Engineer: The target is small ribosomal subunit protein uS10 from Thermus thermophilus: PKIRIKLRGFDHKTLDASAQKIVEAARRSGAQVSGPIPLPTRVRRFTVIRGPFKHKDSREHFELRTHNRLVDIINPNRKTIEQLMTLDLPTGVEIEIKTVGGGR

The starting minibinder is: SQEEAEEEAQLEELKEELDELAKKFKEALEANEGDEEGVINAMIHFRTAGNRIIRRGRPRIRRRLKRYYLRLARRILREFRQ

In silico complex, binder last:
């Protein structure tokens, strides 16, 4: 059995620290860990009109970068999941947990 | 202010959702006694659903929601171990 955790955030330093917390917690519980693997960064681009007057030349262009990391935990036990369940991560870091698997 | 009142109302609403999630989690733990895979799946669901509820909160209340979630999670695990 395997648990796949995808981490997403705007601050790559915070994201990597959070991924490390997950890796350390899983290893401390005796589970095998794969990753963290950097996944492609999603870039969103958008234009904002500045000021009270809307003119073509008053536009600004911004980028928002969303960083992604993948961590797999192989053969997690109850202790592993308990640590993940109570892990205190920054609110700017989103996690998505999926089980991958057959019977176990 | 009206904005603060709306945020406080949302906080209470989402805490109620977390309370309901916690109740269902306790029920799932009891229903899956002796089933290691079932217990693990219930815990993963609780974390995933809890994160989802917290994210629906306005930014100013997310930290408070996170703290409330962690408090519930730690309490339930302590009770379950006994």

Analyst: Every structure and binding outcome here is a computer prediction, not a measurement.

Engineer: Is the M43Q/R55F variant worth pursuing for binding?

Analyst: Not for predicted binding, which is about unchanged, so the start remains the parent. Binder Gln43 keeps methionine's contacts with target Ile81 and Met85 but loses Glu82. Binder Phe55 trades a salt bridge to target Glu94 for packing along Thr91 through Glu94, so gains and losses may cancel.

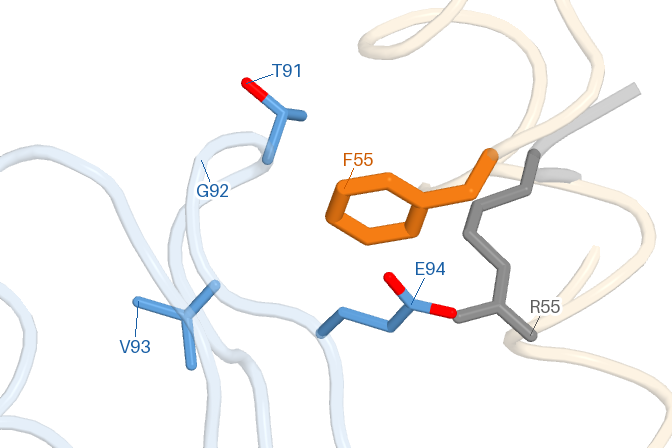
R55F beside target Thr91 through Glu94, with the old side chain gray, the new one orange and target residues blue. These views use one predicted model apiece and draw its polar contacts as dashes; the text counts only contacts that most of the models share.

Engineer: Is E37Q/R63N/L70R bad news for binding?

Analyst: Yes, predicted binding suffers, and the parent stays. Binder Leu70 rests against target Thr86 and Asp88. Arginine there forms a salt bridge with Asp88 but leaves Thr86, as does binder Arg74. Binder positions 37 and 63 only graze the target, so the lost packing is a plausible cause, though it isn't isolated.

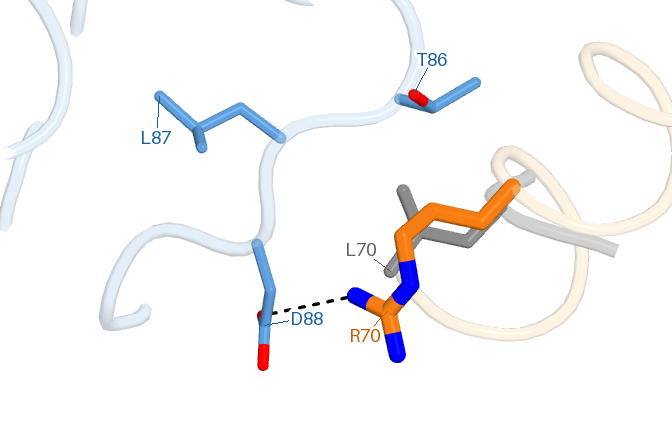
L70R with target Thr86, Leu87 and Asp88.

Engineer: Does V39D/F46L/R62L/L70R reduce the binder's affinity?

Analyst: Yes, predicted affinity falls sharply, and the variant is dropped. In the parent, binder Phe46 lies against target Met85, binder Arg62 against Thr91, and binder Leu70 against Thr86 and Asp88. The variant can't be placed reliably on the target, so no new contacts explain the fall.

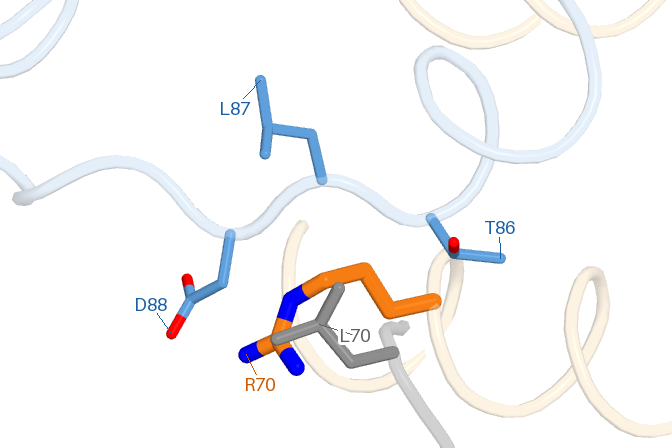
L70R near target Thr86 through Asp88.

Engineer: Does V39W/I44Q compromise recognition of the target?

Analyst: Yes, predicted recognition is severely compromised, so the parent stands. Binder Val39 sits at the edge of target Arg78, and binder Ile44 meets target Ile97. A bulky tryptophan might crowd the first site, and a polar glutamine might suit the second poorly, but the new pose is too uncertain to tell.

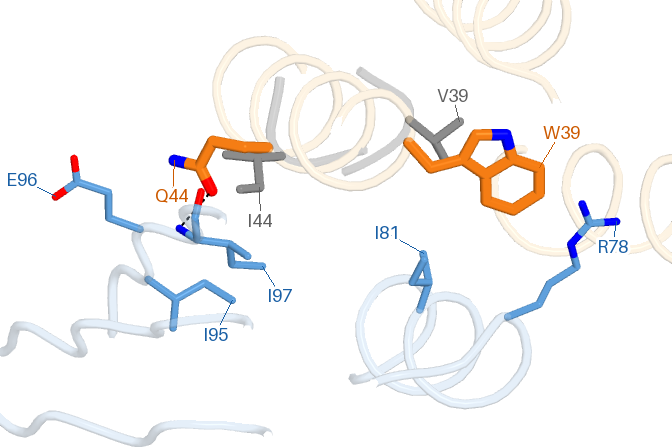
I44Q and V39W, with the old binder laid onto the new pose, near target Arg78, Ile81 and Ile97.

Engineer: Is E36D/R47F/N51Q worth pursuing?

Analyst: No, it is predicted to bind worse and isn't kept. Binder Asp36 loses glutamate's salt bridge to target Arg78. Binder Phe47 exchanges backbone hydrogen bonds for packing on target Leu84, Met85 and Ile97, and binder Gln51 also reaches Ile97. Meanwhile, binder Ile40 and Ile44 come off target Ile81 and Ile97, suggesting that this combination seats helix 2 less well.

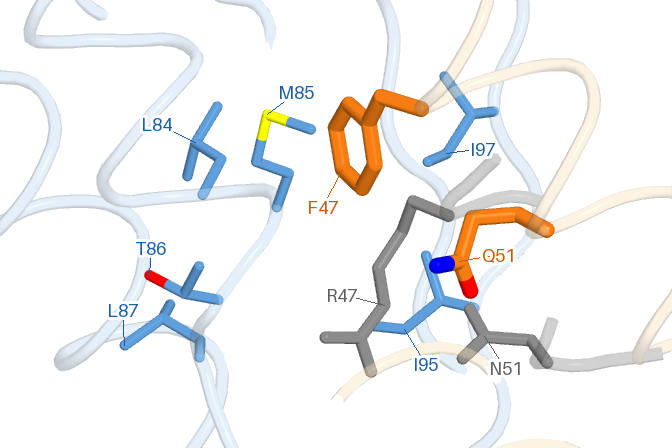
R47F and N51Q among target Leu84, Met85, Ile95 and Ile97.

Engineer: Is A9E/K15L/E33K/K66Q bad news for binding?

Analyst: No, the prediction is neutral, and the parent is unchanged. The first three positions have no steady target contact. Binder Gln66 turns lysine's salt bridge with target Asp88 into a hydrogen bond and still bonds to the Leu89 backbone, so the charge appears dispensable.

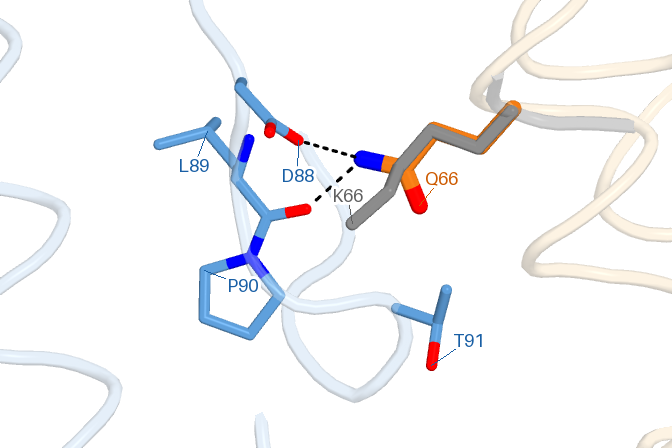
K66Q beside target Asp88 through Thr91.

Engineer: Does E37Q/L77T reduce affinity?

Analyst: No, modelled affinity stays about level, and so the parent stays. Binder position 37 remains off the interface. The smaller Thr77 on binder helix 3 keeps target Glu82 but loses Met85, and binder Glu36 loses its salt bridge. New contacts from binder Val39 to target Arg78 and from binder Arg74 to the Thr86 backbone may compensate.

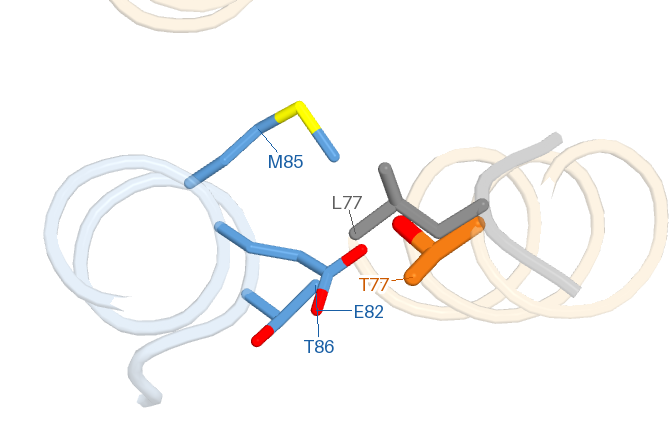
L77T with target Glu82, Met85 and Thr86.

Engineer: Does K23E/M43Q/T48N/R55F compromise recognition?

Analyst: No, predicted recognition improves slightly, and this becomes the parent. Binder Thr48 hardly reaches target Ile97, whereas Asn48 packs against it and hydrogen-bonds to its backbone. Binder Asn51 also gains a bond to the target Ile95 backbone. M43Q/R55F alone is neutral and binder Glu23 has no steady contact, which points toward Asn48 without isolating it.

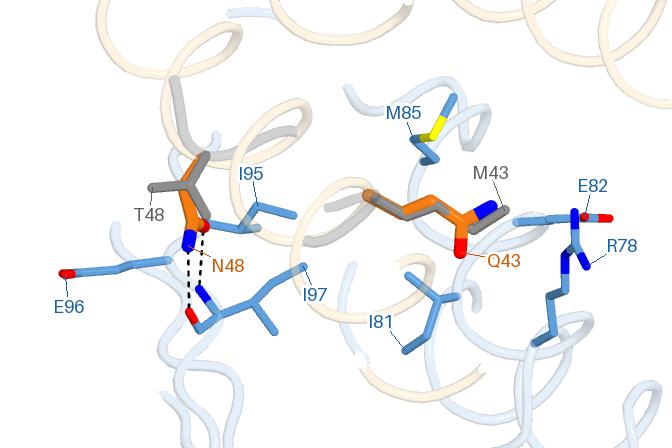
M43Q and T48N with target Ile81, Met85 and Ile95 through Ile97.

Engineer: Is E12K/Q43M/F55M/K66Q worth pursuing?

Analyst: Not for binding, which is predicted to match the parent's, so it isn't adopted. Binder Met43 regains target Glu82, while binder Met55 holds only Glu94, giving up Thr91 and Val93. Binder Gln66 retains just the bond to target Leu89, and position 12 contacts nothing. New salt bridges to target Glu96 and Arg104 may offset the lost packing.

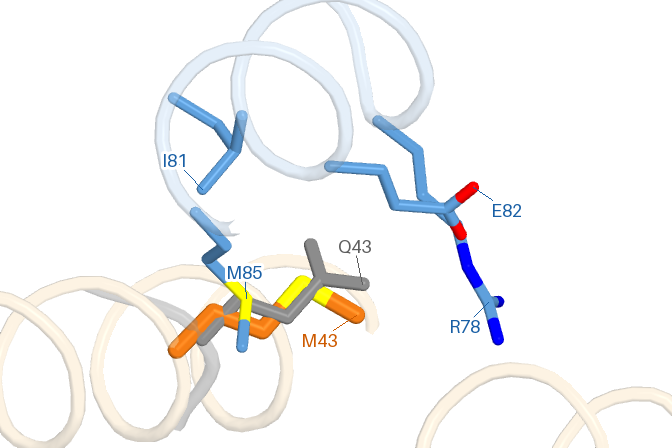
Q43M with target Arg78, Ile81, Glu82 and Met85.

Engineer: Is I44Q/N51Y/F80N bad news for binding?

Analyst: Yes, predicted binding suffers badly, and the parent stays. Binder Ile44 nestles against target Ile81 and Ile97, while glutamine only skims Ile81 and Thr99. Binder Tyr51 loses the backbone bond to target Ile95, and position 80 stays marginal. Both variants carrying I44Q fare very poorly, suggesting that this site needs a hydrophobic side chain, though each has other replacements.

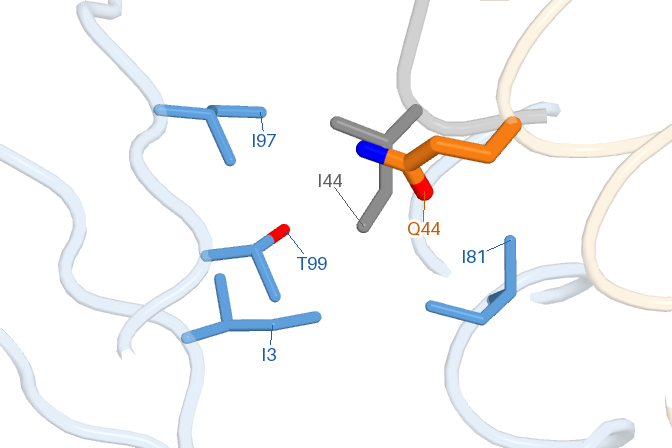
I44Q among target Ile3, Ile81, Ile97 and Thr99.

Engineer: Does E36S/F46L/A73M/L77H reduce affinity?

Analyst: Yes, computed affinity drops steeply, and the variant is set aside. In the parent, binder Glu36 pairs with target Arg78, and binder Phe46, Ala73 and Leu77 gather near target Met85. Reshaping that cluster could spoil the fit, but without a trustworthy pose this is conjecture.

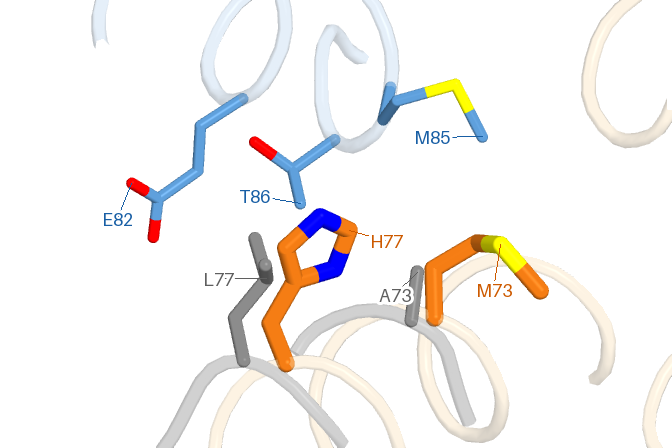
L77H and A73M near target Glu82, Met85 and Thr86.

Engineer: Does E36D/R47F compromise recognition?

Analyst: No, predicted recognition improves, making this the parent. Binder Asp36 keeps the salt bridge to target Arg78 and packs against it too. Binder Phe47 gives up arginine's backbone bonds to target Leu84, Met85 and Leu87 but still covers Met85, Ile95 and Ile97, a hydrophobic patch that plausibly suits an uncharged ring. The same pair fares worse alongside N51Q in the starting design, so context seems to matter.

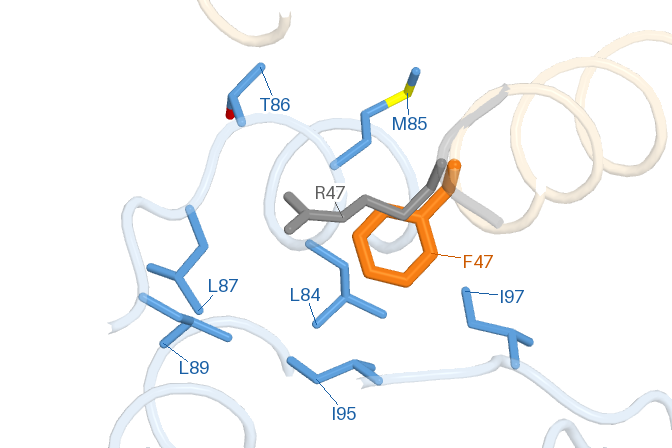
R47F with target Leu84, Met85, Leu87, Ile95 and Ile97.

Engineer: Is A22G/K24E/K66Q worth pursuing?

Analyst: Not for binding, which is expected to stay about the same, so the parent holds. Binder positions 22 and 24, on helix 1, make no steady target contact. Like lysine, binder Gln66 bonds to the target Leu89 backbone and touches Thr91, which may be why little changes.

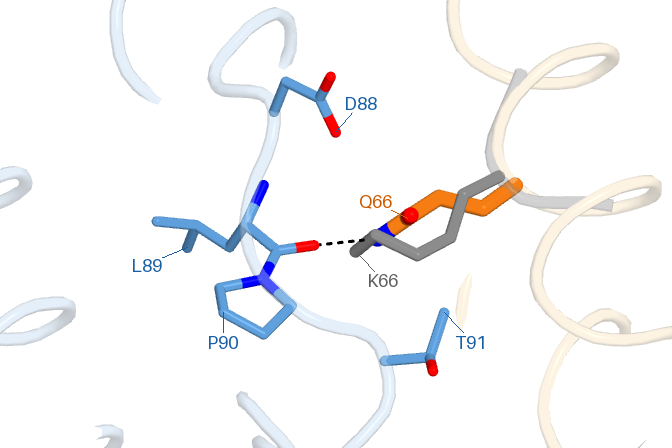
K66Q with target Asp88, Leu89, Pro90 and Thr91.

Engineer: Is N51Q/K66Q/R67Q bad news for binding?

Analyst: No, mildly good news: predicted binding rises slightly, and this is the new parent. Binder Gln66 and Gln67 both gain hydrogen bonds to target Asp88, and binder Arg63 adds a salt bridge to it. Binder position 51 remains peripheral. Surrounding the carboxylate with donors may explain the gain, though K66Q brings none in its other combinations.

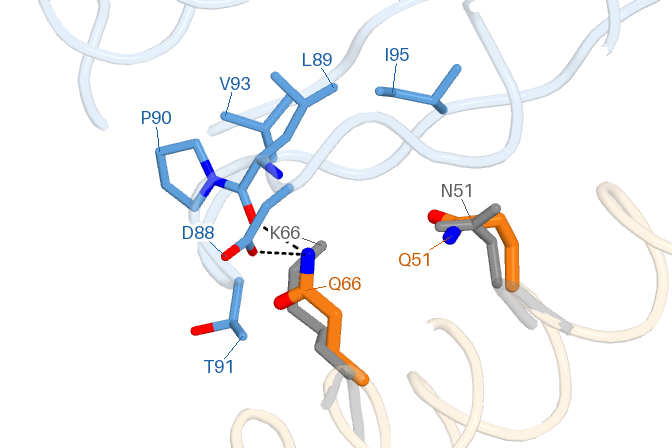
K66Q and N51Q with target Asp88 through Thr91, Val93 and Ile95.

Engineer: Does I40M/F55Y/R81A reduce affinity?

Analyst: No, it leaves predicted affinity about as is, and the parent stays. Binder Met40 adds target Pro76 to isoleucine's contacts. Binder Tyr55 exchanges some packing for backbone hydrogen bonds to target Thr91, Val93 and Glu94, and binder Ala81 loses only a faint contact with Glu82. The added contacts bring no evident benefit.

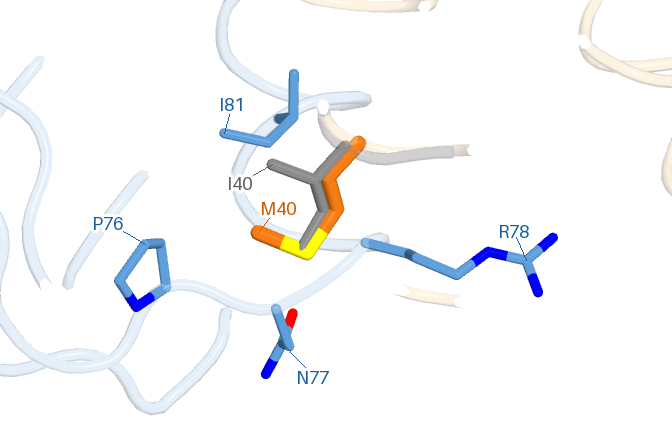
I40M beside target Pro76, Asn77, Arg78 and Ile81.

Engineer: Does F46Y/R74T/R81E compromise recognition?

Analyst: Yes, predicted recognition is compromised, so it isn't kept. Binder Tyr46 still meets target Met85, but the short binder Thr74 loses arginine's packing and backbone bond at target Thr86. Binder Glu81 pairs with target Arg78 yet sits near the like-charged Glu82. That repulsion or the loosened Thr86 could contribute, as could hydrogen bonds lost from binder Gln67 and Tyr69.

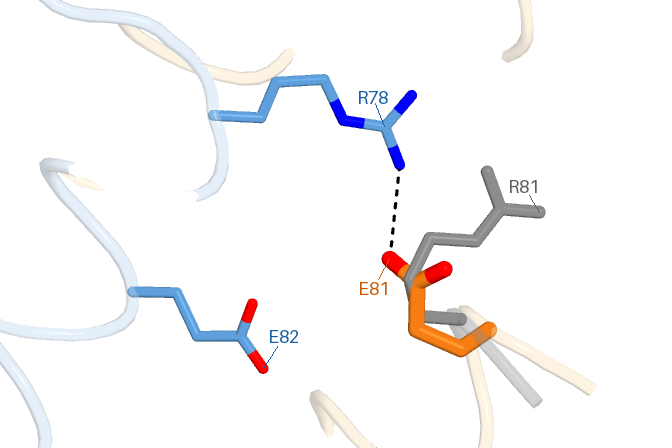
R81E with target Arg78 and Glu82.

Engineer: Is D36E/N48M/L77R worth pursuing?

Analyst: No, it is predicted to bind worse, and the parent stands. Binder Glu36 touches target Arg78 without the salt bridge, and binder Met48 loses asparagine's bond to the Ile97 backbone. Binder Arg77 leaves target Met85 for Thr86, and binder Phe46 loses Met85 as well. Any of these losses might matter.

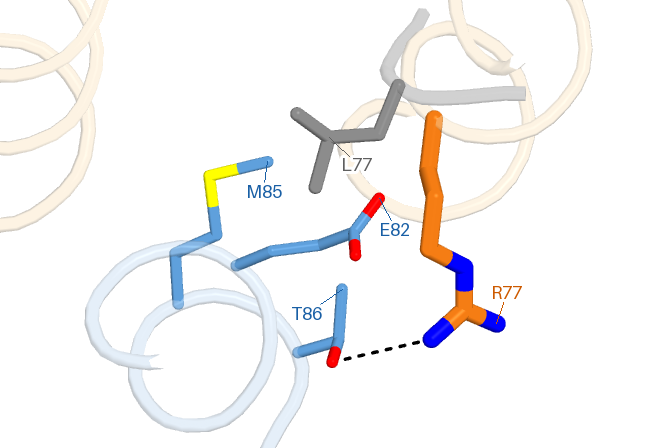
L77R beside target Glu82, Met85 and Thr86.

Engineer: Which design is best overall?

Analyst: The current parent, which carries K23E/E36D/M43Q/R47F/T48N/N51Q/R55F/K66Q/R67Q. It is predicted to bind far better than the start, with a confidently modelled interface.

Its sequence is: SQEEAEEEAQLEELKEELDELAEKFKEALEANEGDDEGVINAQIHFFNAGQRIIFRGRPRIRRRLQQYYLRLARRILREFRQ

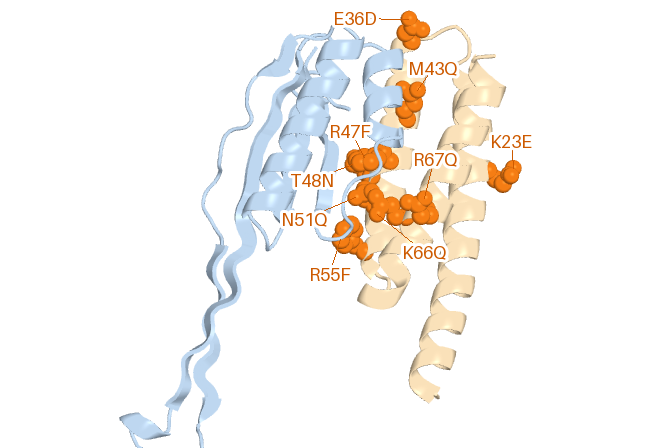
The whole final complex, with the target pale blue, the binder pale orange and side chains that differ from the start as orange spheres.

Engineer: What does this target want from a binder?

Analyst: The predictions favor a hydrophobic center over target Ile81, Met85, Ile95 and Ile97. Binder Ile40 and Ile44 cover Ile81, binder Phe25, Phe46 and Leu77 surround Met85, and binder Phe47 spans from Met85 to the strand.

Around that center, they favor matched polar groups: an acid at binder position 36 for target Arg78, asparagine at 48 for the Ile97 backbone, and donors at 63, 66 and 67 for Asp88. Binder Leu70 and Arg74 hold target Thr86. Binder position 43 accepts methionine or glutamine, and 55 tolerates several large side chains.

They disfavor variants with glutamine at binder position 44, aspartate or tryptophan at 39, leucine at 46, arginine at 70, threonine at 74, histidine or arginine at 77, or an acid near target Glu82. All of those come with other replacements, so each warning is an inference.